The target is the flagellar protein FliT from Bacillaceae.

Target sequence: MEELLKGIYELTVKMKHCLHVGDFEDFEKLTDERNTLMSKVDEMKIKEKNYVYSSQEQQWLKNTLTIDQHMAPLLEEKLIETRVLLNQLKKQKQVSQQYRPIITQTSGIFLDSKR

Starting minibinder: RASLTYDLDDSDEYSALERIAELLKGFGPFEYEFEYLLSGEDDDDDDGDDEREAARAAVRIIRRFADGTADLLELL

The two are predicted to dock like this:
Amino acid sequence: MEELLKGIYELTVKMKHCLHVGDFEDFEKLTDERNTLMSKVDEMKIKEKNYVYSSQEQQWLKNTLTIDQHMAPLLEEKLIETRVLLNQLKKQKQVSQQYRPIITQTSGIFLDSKR
Amino acid sequence: RASLTYDLDDSDEYSALERIAELLKGFGPFEYEFEYLLSGEDDDDDDGDDEREAARAAVRIIRRFADGTADLLELL
Repeated sequence: MEELLKGIYELTVKMKHCLHVGDFEDFEKLTDERNTLMSKVDEMKIKEKNYVYSSQEQQWLKNTLTIDQHMAPLLEEKLIETRVLLNQLKKQKQVSQQYRPIITQTSGIFLDSKR
Repeated sequence: RASLTYDLDDSDEYSALERIAELLKGFGPFEYEFEYLLSGEDDDDDDGDDEREAARAAVRIIRRFADGTADLLELL
């Protein structure tokens, strides 16, 4: 159990570093690895009903949550940046529609296969 | 936090939960805009495929991060 929880902490430290340097590909890979270790922790807890963490095991989990707390604002910045991109893309589509000639009804029935 | 009238608190756990709740609060409106933009099946314009991929990646990353922190809280 302790080795799994320590591994989760170590992966989380690396995940935070990836956010600082903007390496989102590695961030995702580390997220997958962390999720795998968390699933193994769940499996061990299912095998031992009412599992009780040691003080060190609890500390690994608490330290991991503290790092996640510090990562949250970095991801919020990513959300804001992505929202700006989507709004720009939405505006580009509106402008493109204005410039396309309206192919008015030479035969709206050309659409019948598409509607 | 102490206004919630329970003594079983861990300030680190509450702080992580509050940060995730703030992230998810902004994420909800973002998902609706993203879904609208991606659901333009009558759009002949393929410009912005890179931006759509970046948005999909961001949505995936943030959702998986929020789920991961919730899972950590459940483990503890």

All structures here are computer models, so every effect on binding is a prediction rather than a measurement.

## Step 1: Positions 30 and 68

In the binder, phenylalanine 30 goes to valine and glycine 68 to serine. Affinity is expected to stay about the same, so neither mutation is kept.

Phe30 lies across FliT's Leu79, Thr82, Arg83 and Leu86, while the smaller valine reaches only Leu79. Serine adds a hydroxyl group to the binder's second helix and hydrogen-bonds to the target's Arg34 and Asn35. A loss and a gain may be cancelling, or both may be minor.

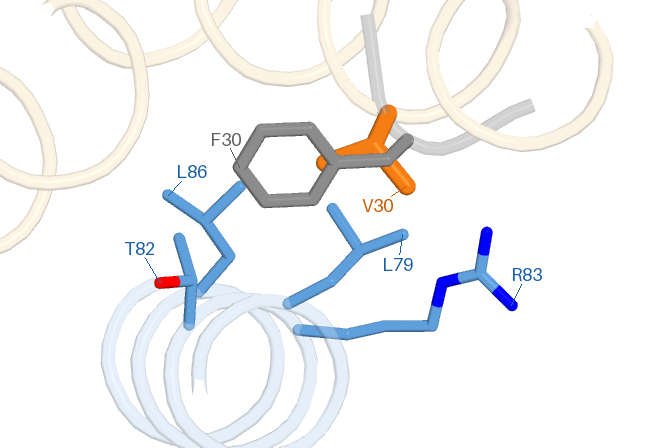
Phenylalanine 30 to valine near FliT's Leu79, Thr82, Arg83 and Leu86, with the old side chain in gray, the new in orange and target residues in blue. Dashes in these pictures mark polar contacts in a single prediction; the text follows the consensus of the predictions, so the two can differ.

## Step 2: Positions 22, 27, 40 and 68

Glutamate 22 changes to arginine, phenylalanine 27 to threonine, glycine 40 to alanine and glycine 68 to serine. Together they are expected to enhance affinity, making this the best design so far.

Of the new residues, only Ser68 holds a lasting contact, again bonding to FliT's Arg34 and Asn35. Elsewhere, the binder's Arg19 gains a salt bridge to the target's Glu76, and its Phe65 reaches the target's Met15 and Phe27. No single mutation can take the credit.

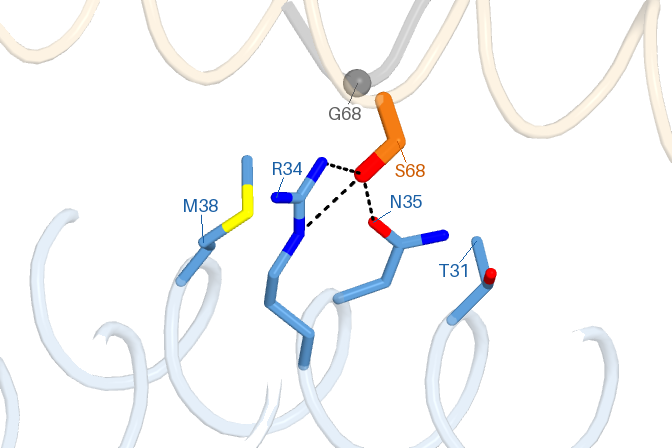
Glycine 68 to serine beside FliT's Thr31, Arg34, Asn35 and Met38.

## Step 3: Position 69

Threonine 69 to methionine is expected to make little difference to affinity and is set aside.

The threonine, in the second helix, hydrogen-bonds to FliT's Asp68. Methionine gives up that bond, but its longer chain rests against both Asp68 and Gln69 of the target. The trade appears roughly even.

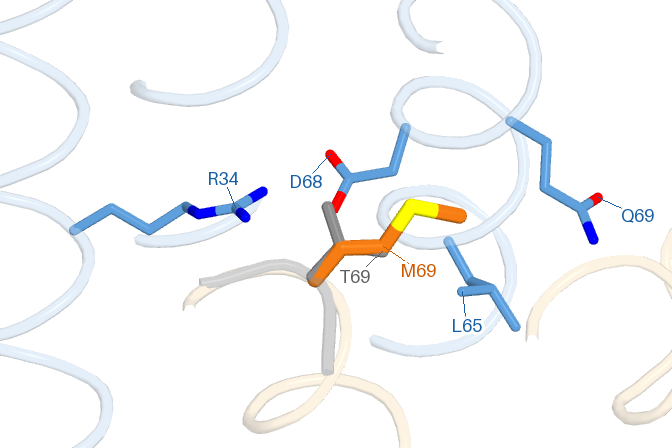
Threonine 69 to methionine near FliT's Arg34, Leu65, Asp68 and Gln69.

## Step 4: Positions 7 and 58

With aspartate 7 to valine and alanine 58 to valine, expected affinity holds steady, and the best design so far stays in place.

Loop position 7 makes no lasting contact with either side chain. In the second helix, Ala58 only grazes FliT's Lys78 and Thr82, whereas valine settles against Lys78. That extra contact brings no evident benefit here.

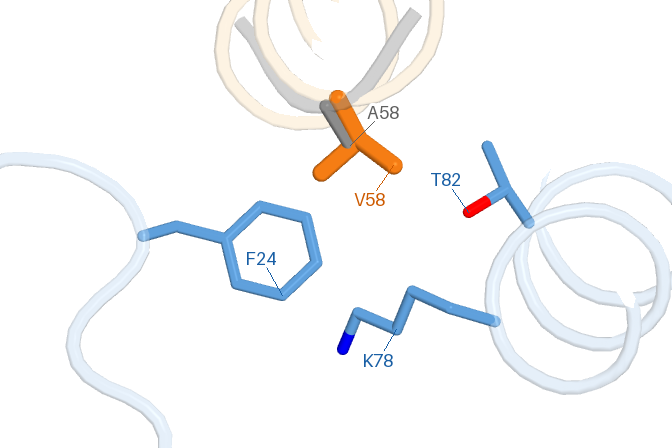
Alanine 58 to valine near FliT's Phe24, Lys78 and Thr82.

## Step 5: Positions 14, 24, 68 and 76

This step takes tyrosine 14 to tryptophan, leucine 24 to phenylalanine, serine 68 to glutamine and leucine 76 to lysine. The set is expected to reduce affinity sharply and is dropped.

The variant cannot be placed reliably on FliT, so only the old contacts offer clues. The binder's Leu24 touched the target's Leu79, Ser68 made hydrogen bonds, and Leu76 lay against the target's Leu61 and Leu65. A charged lysine seems a poor partner for those leucines, but any of the mutations could contribute.

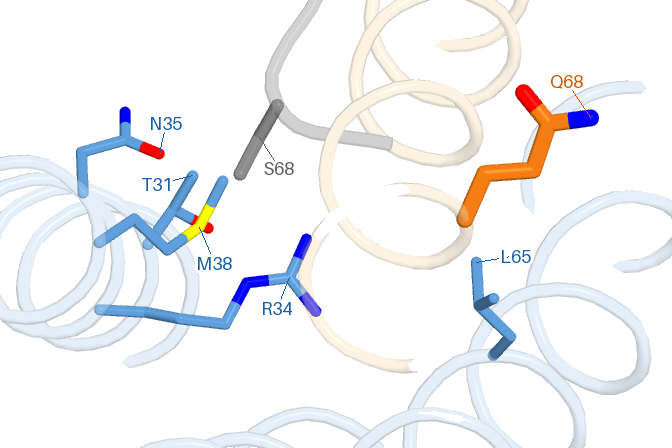
Serine 68 to glutamine near FliT's Thr31, Arg34, Asn35, Met38 and Leu65, with the variant overlaid on the earlier design's pose.

## Step 6: Positions 55, 65, 68 and 69

Alanine 55 becomes tyrosine, phenylalanine 65 isoleucine, serine 68 leucine and threonine 69 lysine. A large drop in affinity is expected, and the mutations are discarded.

Again the model gives no trustworthy placement. The binder's Phe65 had sat among FliT's Met15, Phe27, Asp68, Met71, Ala72 and Leu75, a largely nonpolar pocket that isoleucine may fill poorly. Tyrosine may also crowd the spot where Ala55 met the target's Leu86, and leucine cannot make Ser68's hydrogen bonds.

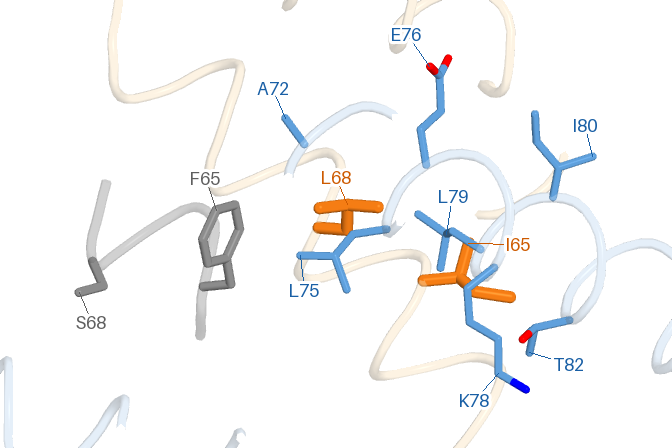
Phenylalanine 65 to isoleucine and serine 68 to leucine, overlaid on the earlier design's pose, with FliT's Ala72, Leu75, Glu76, Lys78, Leu79, Ile80 and Thr82.

## Step 7: Position 52

Changing arginine 52 to leucine leaves expected affinity much as it was, so arginine stays.

Both side chains merely brush FliT's Leu86 and Leu89 from the second helix. A hydrophobic residue usually helps by being buried, and this one probably sits too far out.

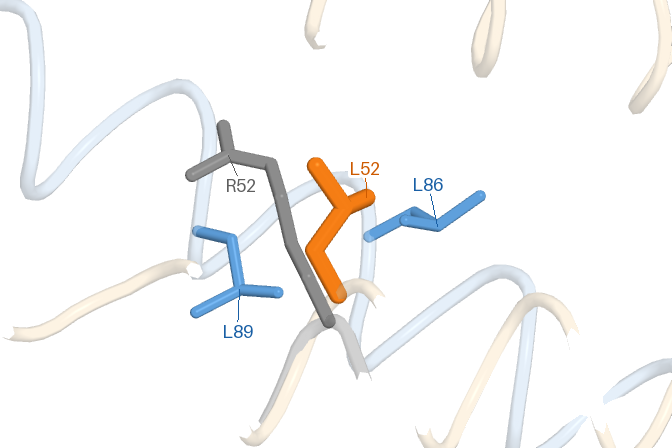
Arginine 52 to leucine near FliT's Leu86 and Leu89.

## Step 8: Positions 5 and 7

Threonine 5 to asparagine comes with aspartate 7 to valine. No real change in affinity is expected, and neither is retained.

Asn5 stays clear of FliT, and Val7 only skims its Thr66. The binder's Ala16 and Arg19 pick up contacts with the target's Leu65 and Gln69, while Arg19 loses its salt bridge. These loop positions seem peripheral to binding.

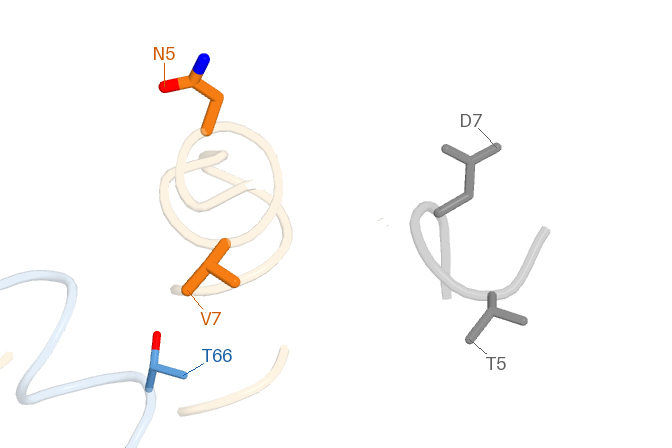
Aspartate 7 to valine and threonine 5 to asparagine, with FliT's Thr66 and the old binder overlaid on the new pose.

## Step 9: Positions 13, 19, 59 and 68

Here glutamate 13 goes to glutamine, arginine 19 to lysine, valine 59 to tyrosine and serine 68 to alanine. The combination is expected to reduce affinity greatly and is not kept.

No dependable complex emerges. Previously, the binder's Glu13 touched FliT's Gln69, Arg19 paired with its Glu76, and Val59 lay just within reach of its Leu79 and Thr82. Lysine preserves the positive charge, but tyrosine adds considerable bulk and alanine removes Ser68's hydroxyl. The cause remains unresolved.

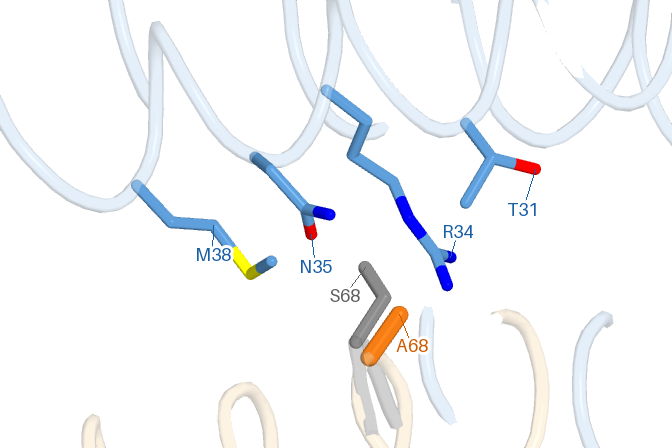
Serine 68 to alanine with FliT's Thr31, Arg34, Asn35 and Met38.

## Step 10: Position 29

Proline 29 to glutamate is expected to enhance affinity, and it joins the best design so far.

Neither residue has a stable contact with FliT, so the effect is probably indirect. Proline lacks the backbone NH that helices use for hydrogen bonding, and replacing it may let the first helix sit better. Farther along that helix, Phe34 now meets the target's Asn87 and Leu37 its Lys93, although Tyr36 and Arg19 lose their links to the target's Lys90 and Glu76.

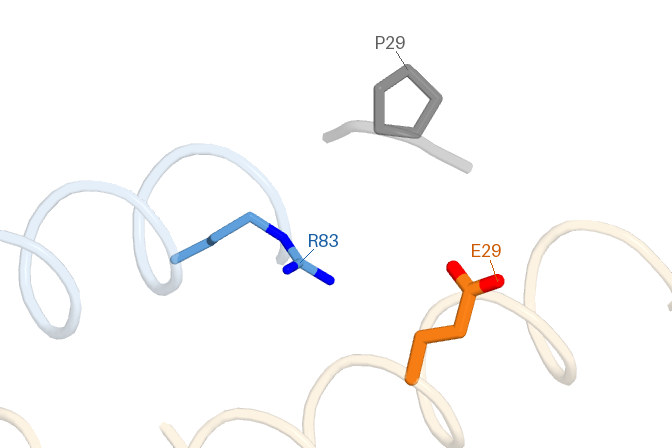
Proline 29 to glutamate near FliT's Arg83, with the old binder overlaid on the new pose.

## Step 11: Positions 30, 33, 64 and 73

Phenylalanine 30 changes to arginine, glutamate 33 to glutamine, arginine 64 to glutamate and leucine 73 to histidine. Expected affinity falls steeply, and the set is rejected.

The binder shifts on FliT. Arg30 abandons the patch that phenylalanine covered, and Gln33 loses the salt bridge to the target's Arg83. Where Arg64 paired with the target's Glu28 and Asp32, glutamate now puts a negative charge beside them, which is likely repulsive. His73 keeps leucine's contact with the target's Leu65.

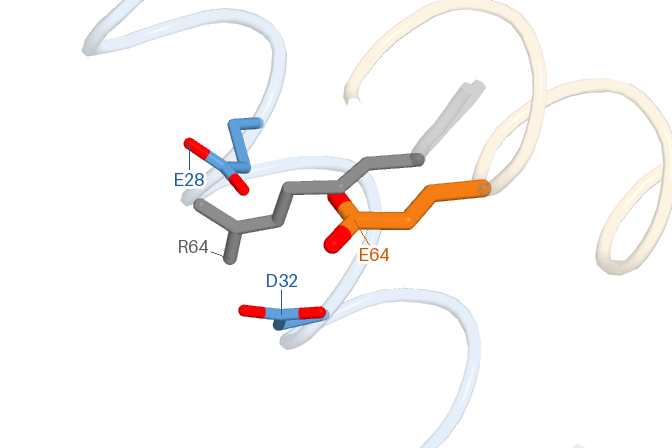
Arginine 64 to glutamate beside FliT's Glu28 and Asp32.

## Step 12: Positions 43, 51, 62 and 65

The mutations are aspartate 43 to alanine, glutamate 51 to aspartate, isoleucine 62 to asparagine and phenylalanine 65 to leucine. They are expected to reduce affinity substantially, so none carries forward.

Ala43 loses a salt bridge to FliT's Lys93, and the shorter Asp51 hardly reaches its Leu85. Asn62 still meets the target's Leu75 and Leu79, but offers them a polar amide. The binder's Leu65 no longer touches the target's Met15 or Asp68. A poorer hydrophobic fit is a plausible, though untested, explanation.

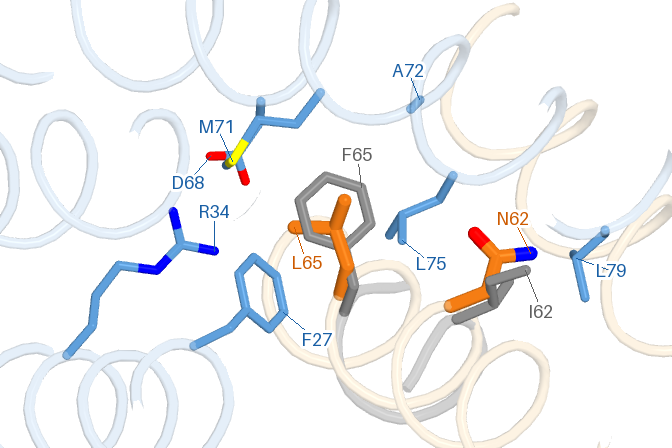
Phenylalanine 65 to leucine and isoleucine 62 to asparagine among FliT's Phe27, Arg34, Asp68, Met71, Ala72, Leu75 and Leu79.

## Step 13: Positions 12, 33, 60 and 64

Aspartate 12 becomes serine, glutamate 33 phenylalanine, arginine 60 asparagine and arginine 64 alanine. Much weaker affinity is expected, and the best design so far stands.

The binder moves again. Its salt bridges from positions 60 and 64 to FliT's acidic Glu28 and Asp32 disappear, as does the backbone hydrogen bond from position 12 to the target's Gln69. Phe33 spreads over the target's Leu79, Thr82 and Arg83 but cannot pair with the arginine's charge. The added packing apparently fails to offset the polar losses.

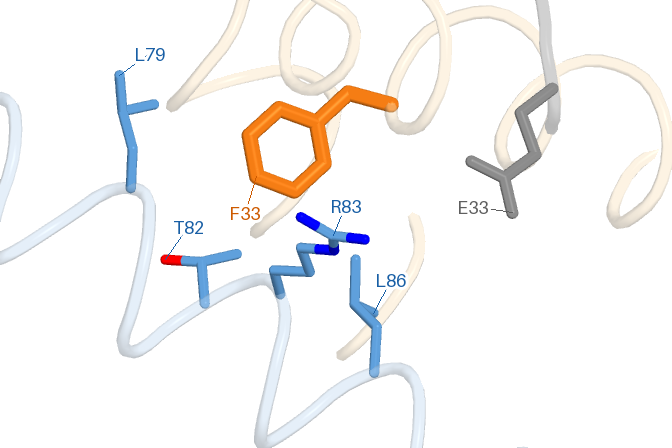
Glutamate 33 to phenylalanine near FliT's Leu79, Thr82, Arg83 and Leu86, with the old binder overlaid on the new pose.

## Step 14: Position 68

Reverting serine 68 to glycine is expected to leave affinity essentially unchanged, and serine remains.

The hydrogen bonds to FliT's Arg34 and Asn35 vanish, while nearby packing adjusts. Those bonds look dispensable in this design. That makes it doubtful that serine alone drove the predicted gain in step 2, or that losing its bonds explains steps 5, 6 and 9.

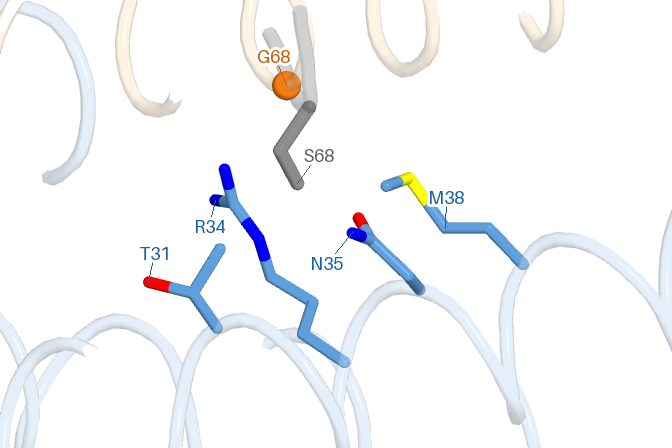
Serine 68 to glycine beside FliT's Thr31, Arg34, Asn35 and Met38.

## Step 15: Positions 58 and 69

Alanine 58 to valine is paired with threonine 69 to methionine. The pair is expected to enhance affinity, giving a new best design so far.

Val58 rests against FliT's Lys78 and Leu79, and Met69 against its Asp68 and Gln69. The binder's Arg19 regains its salt bridge to the target's Glu76, though its Leu23 loses some packing. Neither mutation brought a predicted gain in steps 3 and 4, so the benefit may depend on combining them or on the Glu29 added since.

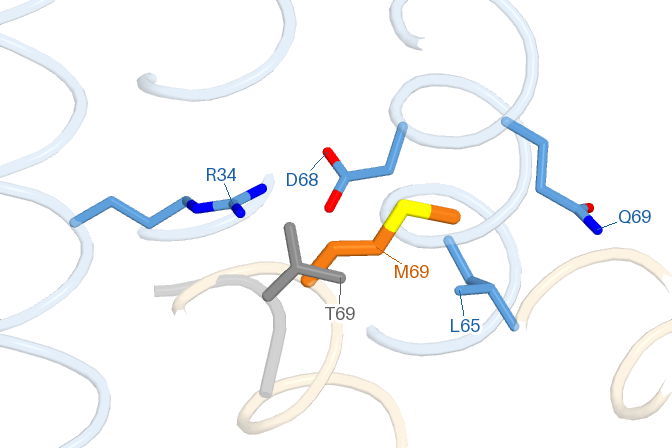
Threonine 69 to methionine with FliT's Arg34, Leu65, Asp68 and Gln69.

## Step 16: Positions 19, 51, 68 and 75

Arginine 19 goes to histidine, glutamate 51 to lysine, serine 68 to aspartate and leucine 75 to phenylalanine. Expected affinity barely moves, and the set is left behind.

His19 loses the salt bridge to FliT's Glu76 but reaches its Gln69. Lys51 touches the target's Leu85 and Leu89, and Asp68 on the binder still bonds to the target's Asn35. Phe75 keeps leucine's place against FliT's Met38, Val41 and Leu61, adds Asp42, and preserves backbone hydrogen bonds to its Lys45 and Tyr53. These positions seem fairly tolerant, though opposing effects could be hidden.

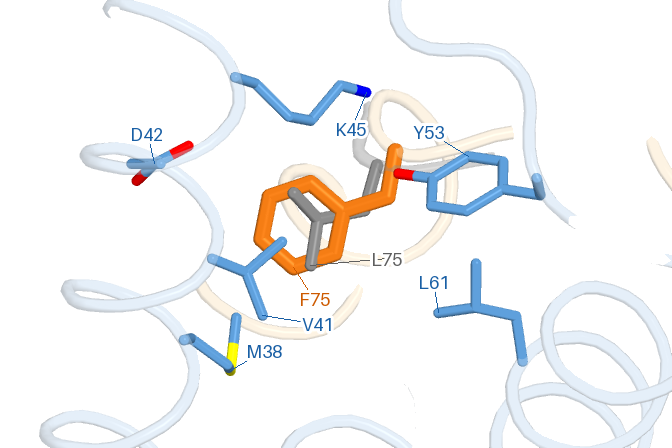
Leucine 75 to phenylalanine among FliT's Met38, Val41, Asp42, Lys45, Tyr53 and Leu61.

## Step 17: Positions 7 and 26

Aspartate 7 to valine and glycine 26 to leucine are expected to have no appreciable effect on affinity, and neither is adopted.

Val7 finds no lasting partner. In the first helix, Leu26 leans on FliT's Glu76, while the binder's Arg19 loses its salt bridge to that residue. A nonpolar side chain probably gains little from a charged neighbor.

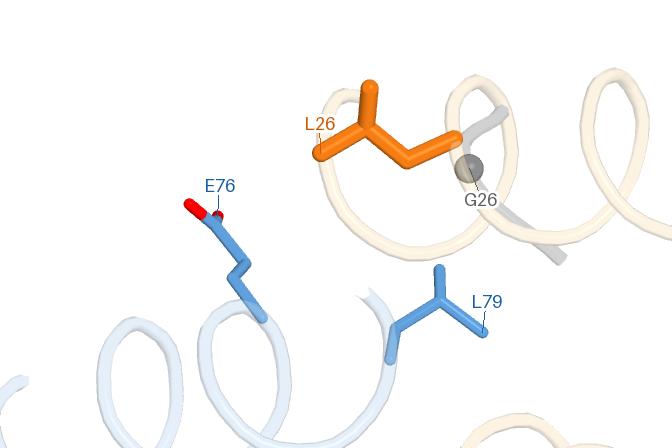
Glycine 26 to leucine near FliT's Glu76 and Leu79.

## What FliT wants from a binder

The best design overall comes from step 15. It carries Arg22, Thr27, Glu29, Ala40, Val58, Ser68 and Met69, and is expected to bind far more strongly than the starting design.

Final sequence: RASLTYDLDDSDEYSALERIARLLKGTGEFEYEFEYLLSAEDDDDDDGDDEREAARAVVRIIRRFADSMADLLELL

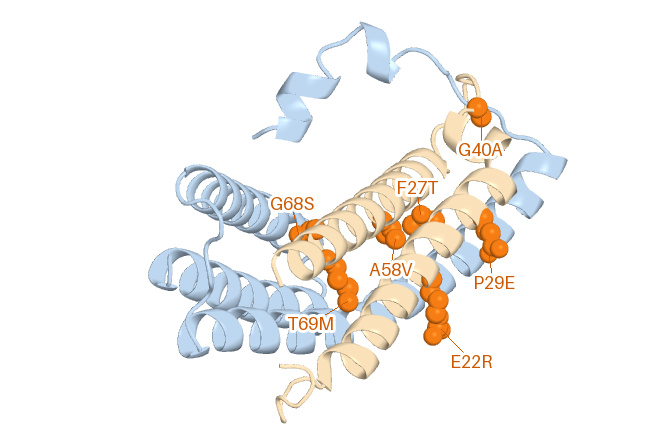
The final complex, with FliT in pale blue, the binder in pale orange and side chains that differ from the start as orange spheres.

The predictions favor a hydrophobic face along the binder's second helix. Ile61 meets FliT's Phe24 and Phe27, Ile62 meets its Leu75 and Leu79, and the aromatic Phe65 fills the pocket around its Met15, Phe27 and Met71. The binder's leucines 72, 73, 75 and 76 cover the surface around the target's Met38, Leu61 and Leu65, and Val58 and Met69 help as a pair. From the first helix, Phe30, Phe34 and Leu37 surround the target's Leu86, although valine at 30 was tolerated alongside Ser68.

Around that face, the models favor complementary charges: binder arginines 60 and 64 at FliT's Glu28 and Asp32, arginines 19 and 22 at its Glu76, and Glu33 at its Arg83. They also prefer glutamate to proline at binder position 29, while positions 5, 7, 52 and 68 tolerate some change.

The predictions argue against polar or charged residues on the hydrophobic face, a smaller side chain at 65, and removing or reversing the charges that face FliT's acidic patch. Each of these was tried only alongside other mutations, so the individual costs remain uncertain.